The target, a bacterial DUF427 domain-containing protein: MKAIWNNKVIAQSNNTVLVQGNEYFPPDSILKEYFSMTELHTTCPLKGVASYYNINVDGDENLEGAWFYPNPKPGYENISNYVAFWNGIKIEHD

The starting binder, a 114-residue nanobody: QVQLQESGGGLVQAGGSLRLSCAASGSISSINAMGWYRQAPGKQREFVAISGARNPYPAGSVKGRFTISRDNAKNTVYLQMNSLEPEDTAVYYCNVQNPQGNYWGQGTQVTVSA

The two are predicted to dock like this:
Amino acid sequence: MKAIWNNKVIAQSNNTVLVQGNEYFPPDSILKEYFSMTELHTTCPLKGVASYYNINVDGDENLEGAWFYPNPKPGYENISNYVAFWNGIKIEHD
Amino acid sequence: QVQLQESGGGLVQAGGSLRLSCAASGSISSINAMGWYRQAPGKQREFVAISGARNPYPAGSVKGRFTISRDNAKNTVYLQMNSLEPEDTAVYYCNVQNPQGNYWGQGTQVTVSA
């Protein structure tokens, strides 16, 4: 499975986890040079507090284009620090 | 749980216009990506446009012809489709995505005749 922004693969893994319709990529499967931390946090009642990355591929930004749960609530430990994508970032299923 | 209600599809002649609407209700996050995908018979579902948390992102193939907009007070996203071509014929699906979930509408048929 691949995540793509500005025609570049920004994450790739065969070990993604599908949770509530979102594909969660292992933290070691992202190309970290394209990602930077934000100060945005949101709360999911089931999974806990999400943190967000900005994505930048060759100057083309997707602000808050990805989220992850660094400390998920019980029952969601399997996606701790796993990265999900939105805002028009393409997910290719293989 | 999020519920999506799509409207505005139909039959139109080439060169014509349609406006699609999708109203979201239920357990909606304060921040949502809302948009549209389409699927023609025998093809994979393809991205059309999304109103992301901050900015719209139209697909290149429809850039300049389709405009996405939203009304956050109504949790409604719109797709204005101008200069329609027969190749735009597809089922158009509303999508709402946030860290709580990824939700799809039932689809609305758009048919563009020559």

The site combined aromatic target residues (W5, Y52, W67, W86) with polar and charged ones (Q20, N22, K47, E64, N87). All three binder CDR loops met target W86, with CDR2 also reaching E64 and N87, and CDR3 hydrogen bonding to the stretch from Q20 to N22. Numbering is sequential along each chain and follows no antibody scheme.

All structures and outcomes were computed rather than measured, with each mutation's effect inferred from a predicted complex. Each variant was built on, and compared with, the best design so far, called the template.

## Variant 1

I31F, A53R and N98S together strengthened predicted binding, and all were kept. Binder F31 retained the isoleucine's contacts with target L40 and W86 and also reached T42 and Y52. Binder R53 exchanged contact with target W86 and a backbone hydrogen bond to N87 for a salt bridge with E64, while binder S98 preserved a backbone bond to target N22. Broader packing and charge pairing may both have helped.

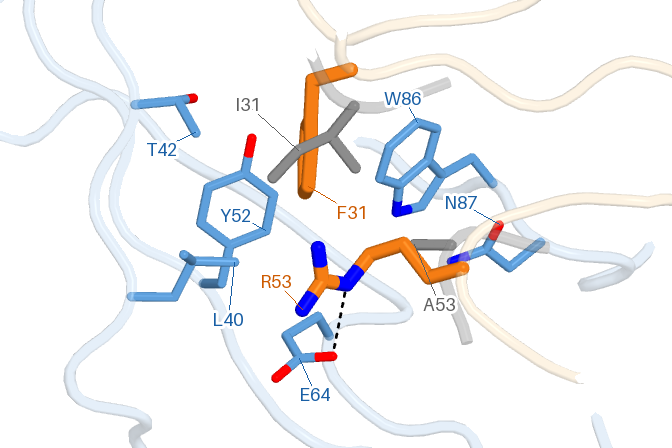
I31F and A53R near target L40, T42, Y52, E64 and W86, with old side chains gray, new ones orange and target residues blue. The close-ups each come from a single predicted structure, whose polar contacts are dashed; a bond that most other predictions lack is treated as absent in the text.

## Variant 2

With N32L and P99L, the nanobody was far less likely to bind, by the model, and could not be placed reliably. Binder N32 had only grazed target W86, whereas P99 had nestled against target Y52, W67 and W86. Losing the rigid proline was thus the likelier cause.

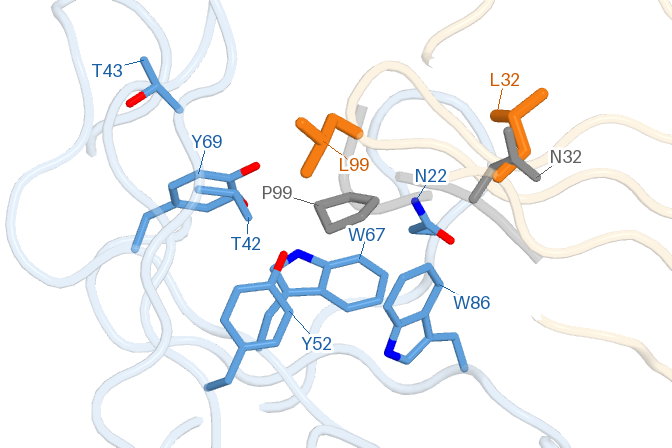
P99L and N32L, laid onto the template's pose, near target Y52, W67 and W86.

## Variant 3

Q97E alone made predicted binding much weaker and left the pose uncertain. Binder Q97 had lain against target W86, hydrogen bonding to N22 and the F85 backbone. Glutamate has a similar shape but lacks the amide's hydrogen bond donor, and its charge probably suited this spot poorly.

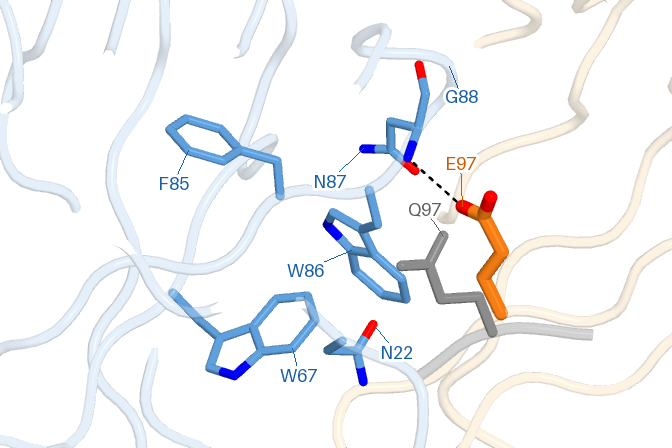
Q97E among target N22, F85 and W86.

## Variant 4

Predicted binding was stronger with I50V, which joined the template. Valine touched target N87 as isoleucine had, and binder framework residue F47 regained its starting contact with target G88. Trimming one methyl group may have let the surfaces settle closer.

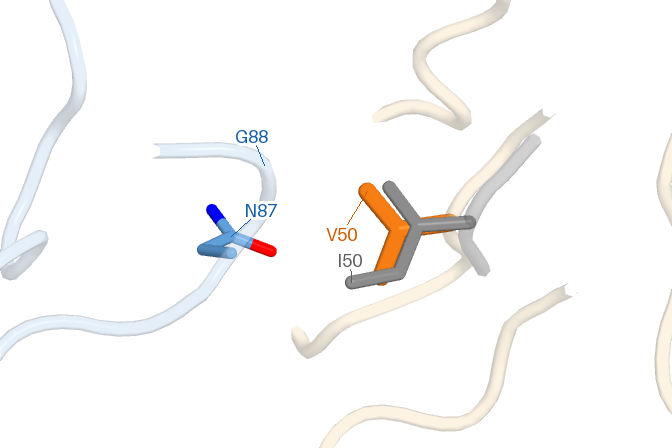
I50V beside target N87 and G88.

## Variant 5

P56T with Q100D gave stronger predicted binding, and both were carried forward. Binder position 56 had no consistent target contact before or after. D100 still touched target C44, adding a salt bridge to K47 and a backbone hydrogen bond to Q20, although binder P99 lost target Y52 and Y69. The charge pair may have helped, but neither mutation was tested alone.

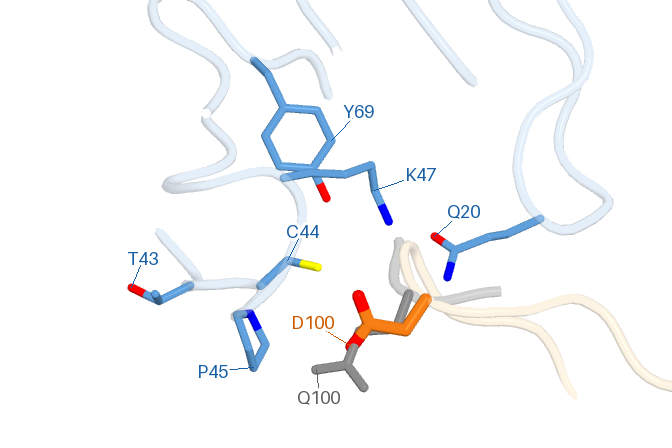
Q100D near target Q20, C44 and K47.

## Variant 6

Combining F31L, G52D and N102T greatly weakened predicted binding, and no dependable complex emerged. The binder lost the ring lying on target L40, T42, Y52 and W86, acquired a charge near target N87, and gave up the asparagine bonded to the target G21 backbone. Any of these could have been responsible.

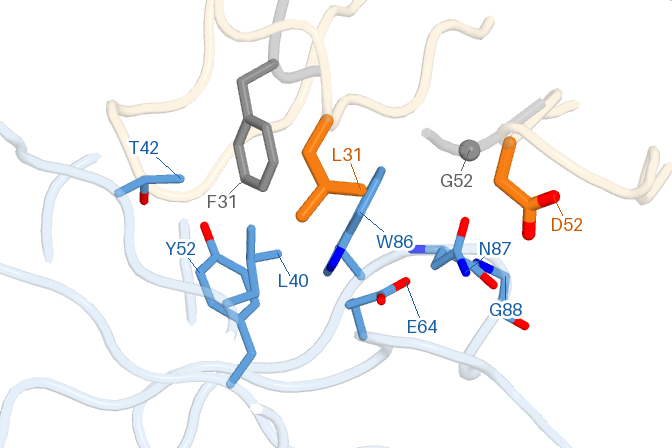
F31L and G52D near target L40, Y52, W86 and N87.

## Variant 7

G101V left the nanobody less likely to bind, by the model. Valine, like glycine, only brushed target Q20 and N22, but binder P99 lost contact with target W86, and binder D100 its backbone bond to target Q20. The branched residue may have restricted the loop's shape.

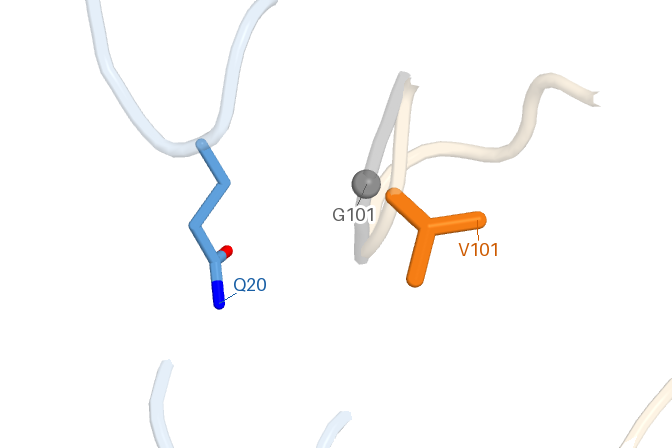
G101V beside target Q20.

## Variant 8

Predicted binding was essentially unchanged by P99Q and G101A, so the template stood. Binder Q99 kept target W67 and W86, added packing and a hydrogen bond with Y52, and switched its backbone bond from K47 to N22. Binder A101 stayed peripheral. Losses between binder F31 and target L40, and between binder D100 and target Q20, may have offset the gains.

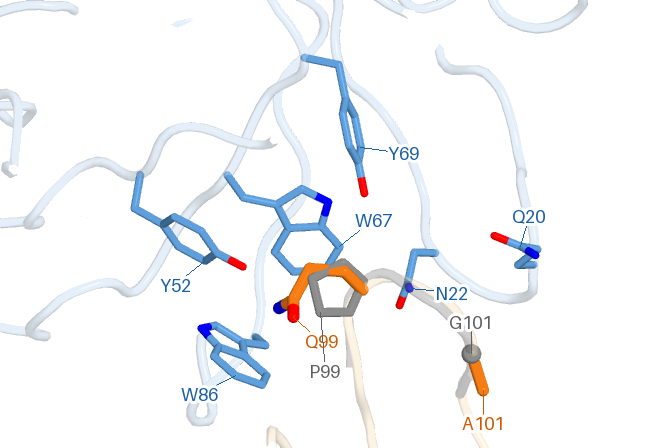
P99Q and G101A near target Q20, N22, Y52 and W67.

## Variant 9

F31T, S98T and P99A weakened predicted binding. Binder T31 kept only target T42, and T98 still bonded to target N22. Binder A99 added backbone bonds to target Y24 and Y69 but lost W86, while binder D100 lost its bonds to target Q20 and K47. Reduced hydrophobic packing was one plausible cause.

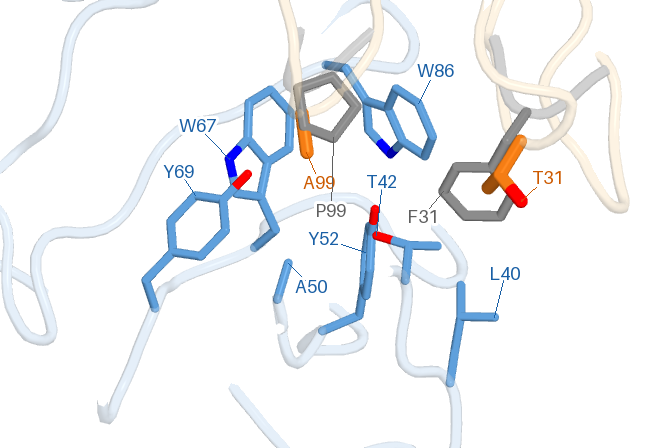
P99A and F31T near target T42, Y52, W67 and W86.

## Variant 10

The model made binding far less likely with G52I, Y57W and P99D, finding no convincing placement. The binder gained bulk near target N87, lost a tyrosine that fitted against target W5, N62 and N87, and took on a charge where proline had met target W67 and W86. These effects could not be separated.

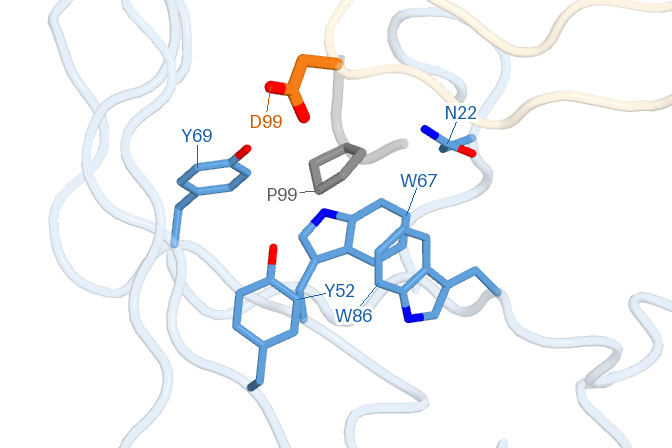
P99D, laid onto the template's pose, near target Y52, W67 and W86.

## Variant 11

N32A and P58Y produced stronger predicted binding and entered the template. Binder position 32 still only skimmed target W86, and 58 still had no lasting contact. Binder F31 lost target L40, P99 lost target W86, and D100 lost its salt bridge to target K47. The contacts did not explain the improvement.

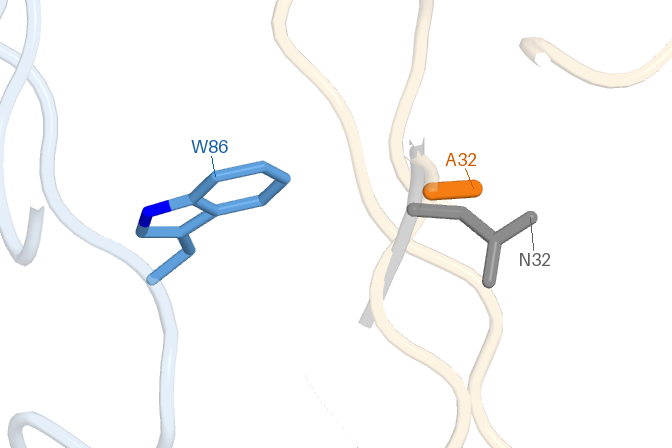
N32A beside target W86.

## Variant 12

Predicted binding became weaker with N55F, Y57T and N102L. Binder F55 gained packing against target N62 and L63, but T57 kept only target W5, losing N62, N87 and the tyrosine's hydrogen bond to the L63 backbone. Binder L102 lost the side-chain bond to target G21. Extra packing, also seen at binder F31 and P99, apparently could not compensate.

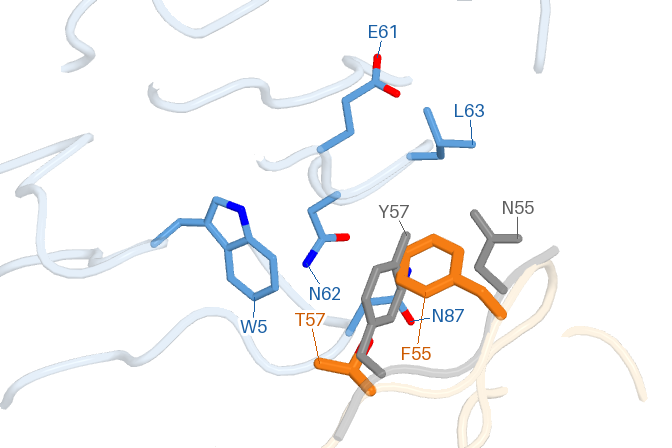
Y57T and N55F near target W5, N62, L63 and N87.

## Variant 13

A33G and D100Q left predicted binding about the same and were not adopted. Binder G33 largely lost target W86. Q100, replacing an aspartate by now only loosely engaged, touched target C44 and hydrogen bonded to the T43 backbone, while binder P99 recovered target Y52, Y69 and W86. A negative charge at position 100 therefore seemed dispensable.

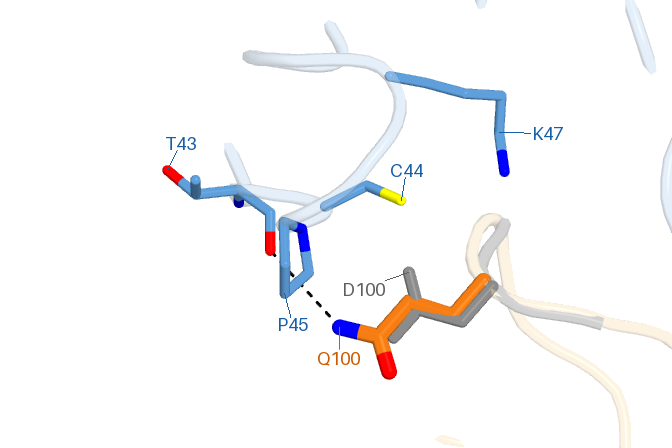
D100Q near target T43, C44 and K47.

## Variant 14

Y57S paired with G101K gave weaker predicted binding. Binder S57 scarcely reached target W5 and N87 and lost the bond to L63. Binder K101 gained target Q20, R54 and N55 engaged target L63, and P99 met target Y52. As in variant 12, new contacts seemingly failed to replace the tyrosine, though losing glycine 101 may also have mattered.

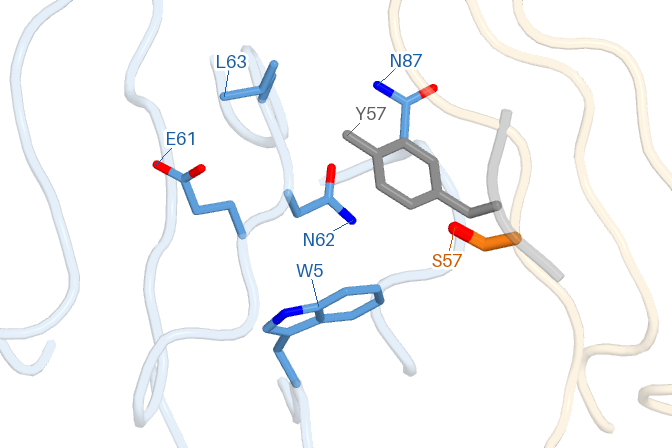
Y57S near target W5, N62, L63 and N87.

## Variant 15

With R53K and R54L, binding was less likely, by the model. Binder K53 preserved both contact with target L40 and the salt bridge to E64. L54 lay against target L63 and E64 but could not pair with the charge, suggesting that the lost salt bridge mattered.

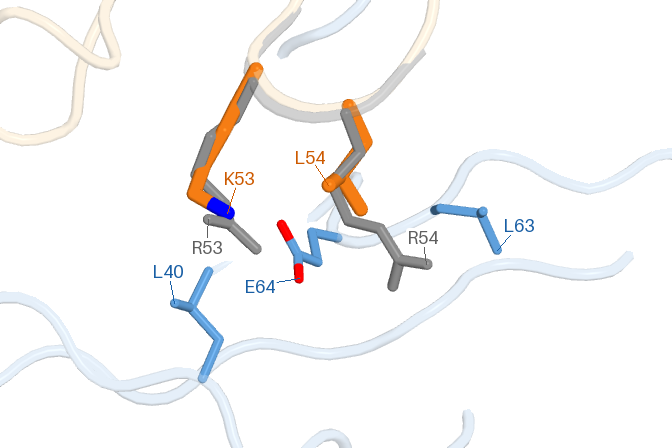
R54L and R53K near target L40, L63 and E64.

## Variant 16

P99W by itself weakened predicted binding greatly. The tryptophan kept contact with target W67 and the backbone bond to K47, and added C44 and P45. These contacts did not account for the drop, although the large ring may have fitted poorly or the loop may have needed proline's rigidity.

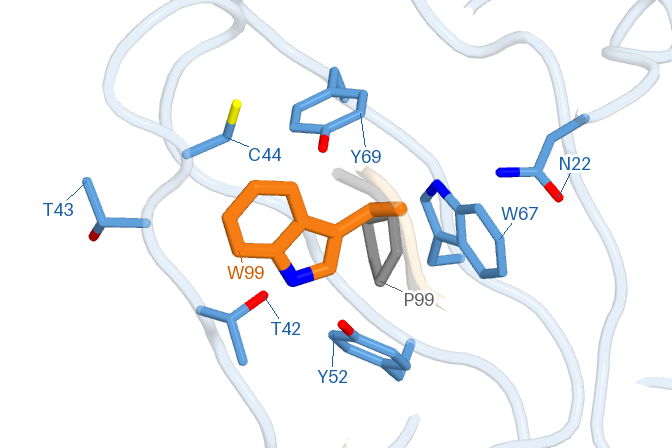
P99W near target C44, Y52, W67 and Y69.

## Variant 17

R53Y and N102Y led to weaker predicted binding. Binder Y53 touched target L40 and W86 but gave up the E64 salt bridge, and binder R54 stopped packing against that glutamate. Y102 still touched target G21 but lost the hydrogen bonds to Q20 and G21. Aromatic packing appeared a poor substitute for these polar interactions.

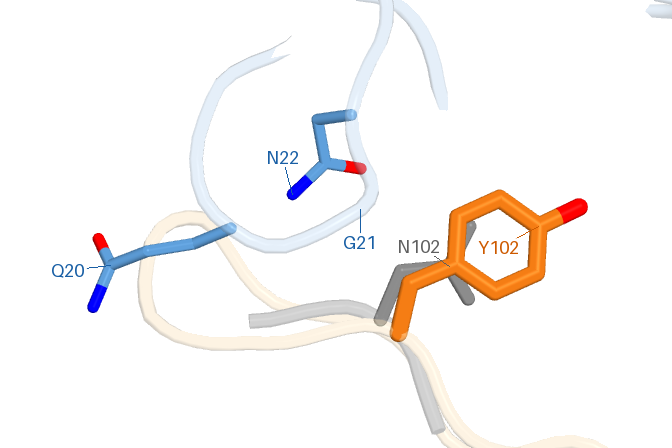
N102Y beside target Q20, G21 and N22.

## Variant 18

Predicted binding was far weaker with Q97L and P99Y. Binder L97 lay against target W67 and W86 without glutamine's hydrogen bonds to N22 and F85. Binder Y99 spread onto target T42, T43 and C44. Either mutation could have been costly, given the results for Q97E and P99W.

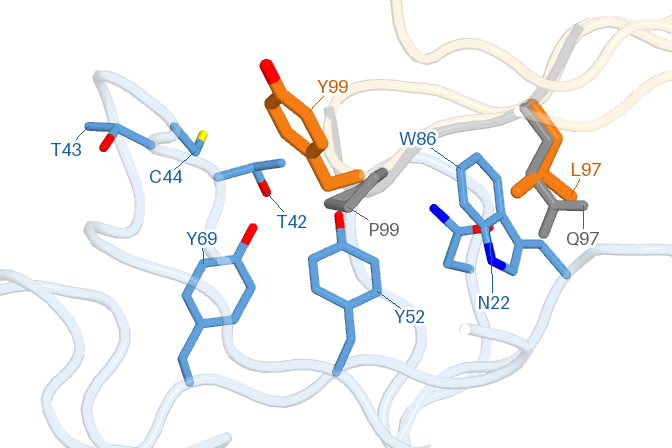
P99Y and Q97L near target N22, T42, C44 and W86.

## Variant 19

A33L and G101V made the nanobody much less likely to bind, by the model, with no trustworthy pose. G101V alone had done less harm in an earlier template. Binder A33 had sat directly against target W86, so leucine may have added crowding there.

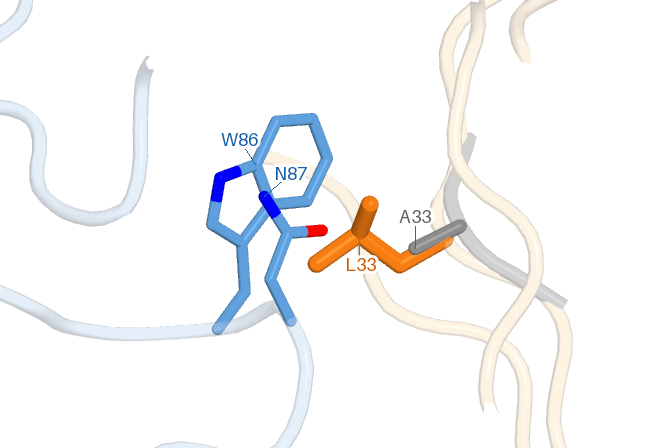
A33L, laid onto the template's pose, beside target W86 and N87.

## What the predictions favored

The best design was variant 11, whose predicted binding was far stronger than the starting nanobody's. It carried I31F, N32A, I50V, A53R, P56T, P58Y, N98S and Q100D.

Its sequence: QVQLQESGGGLVQAGGSLRLSCAASGSISSFAAMGWYRQAPGKQREFVAVSGRRNTYYAGSVKGRFTISRDNAKNTVYLQMNSLEPEDTAVYYCNVQSPDGNYWGQGTQVTVSA

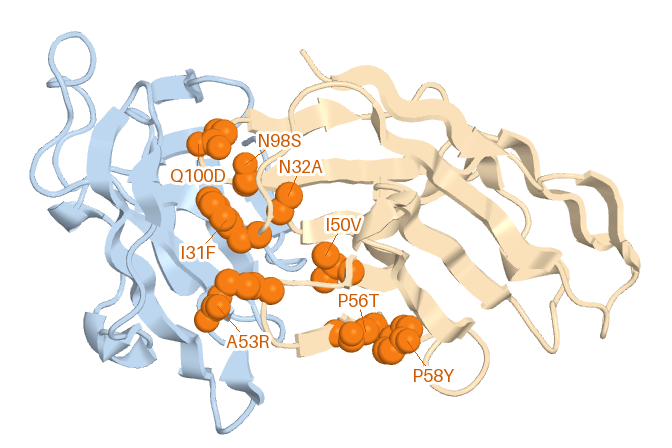
The whole final complex, with the target pale blue, the binder pale orange and side chains changed from the start as orange spheres.

Around target W86, the predictions favored a binder with aromatic F31, a small residue at 33, and the neutral amide of Q97 bonding to target N22 and F85. In CDR2, they favored compact V50 against target N87, positive charges at 53 and 54 facing target E64, and Y57 for both packing and hydrogen bonding. In CDR3, they favored P99 against target W67, glycine at 101, and N102 along the target backbone at Q20 and G21. Glutamine at 99 with alanine at 101 was tolerated, and position 100 accepted aspartate or glutamine.

The clearest binder changes to avoid, each modelled alone, were a negative charge at 97, a bulky ring at 99 and valine at 101. Evidence from combined mutations was less certain, but argued against shrinking 31 or 57, enlarging 33 or 52, and trading salt bridges or hydrogen bonds for extra hydrophobic contact.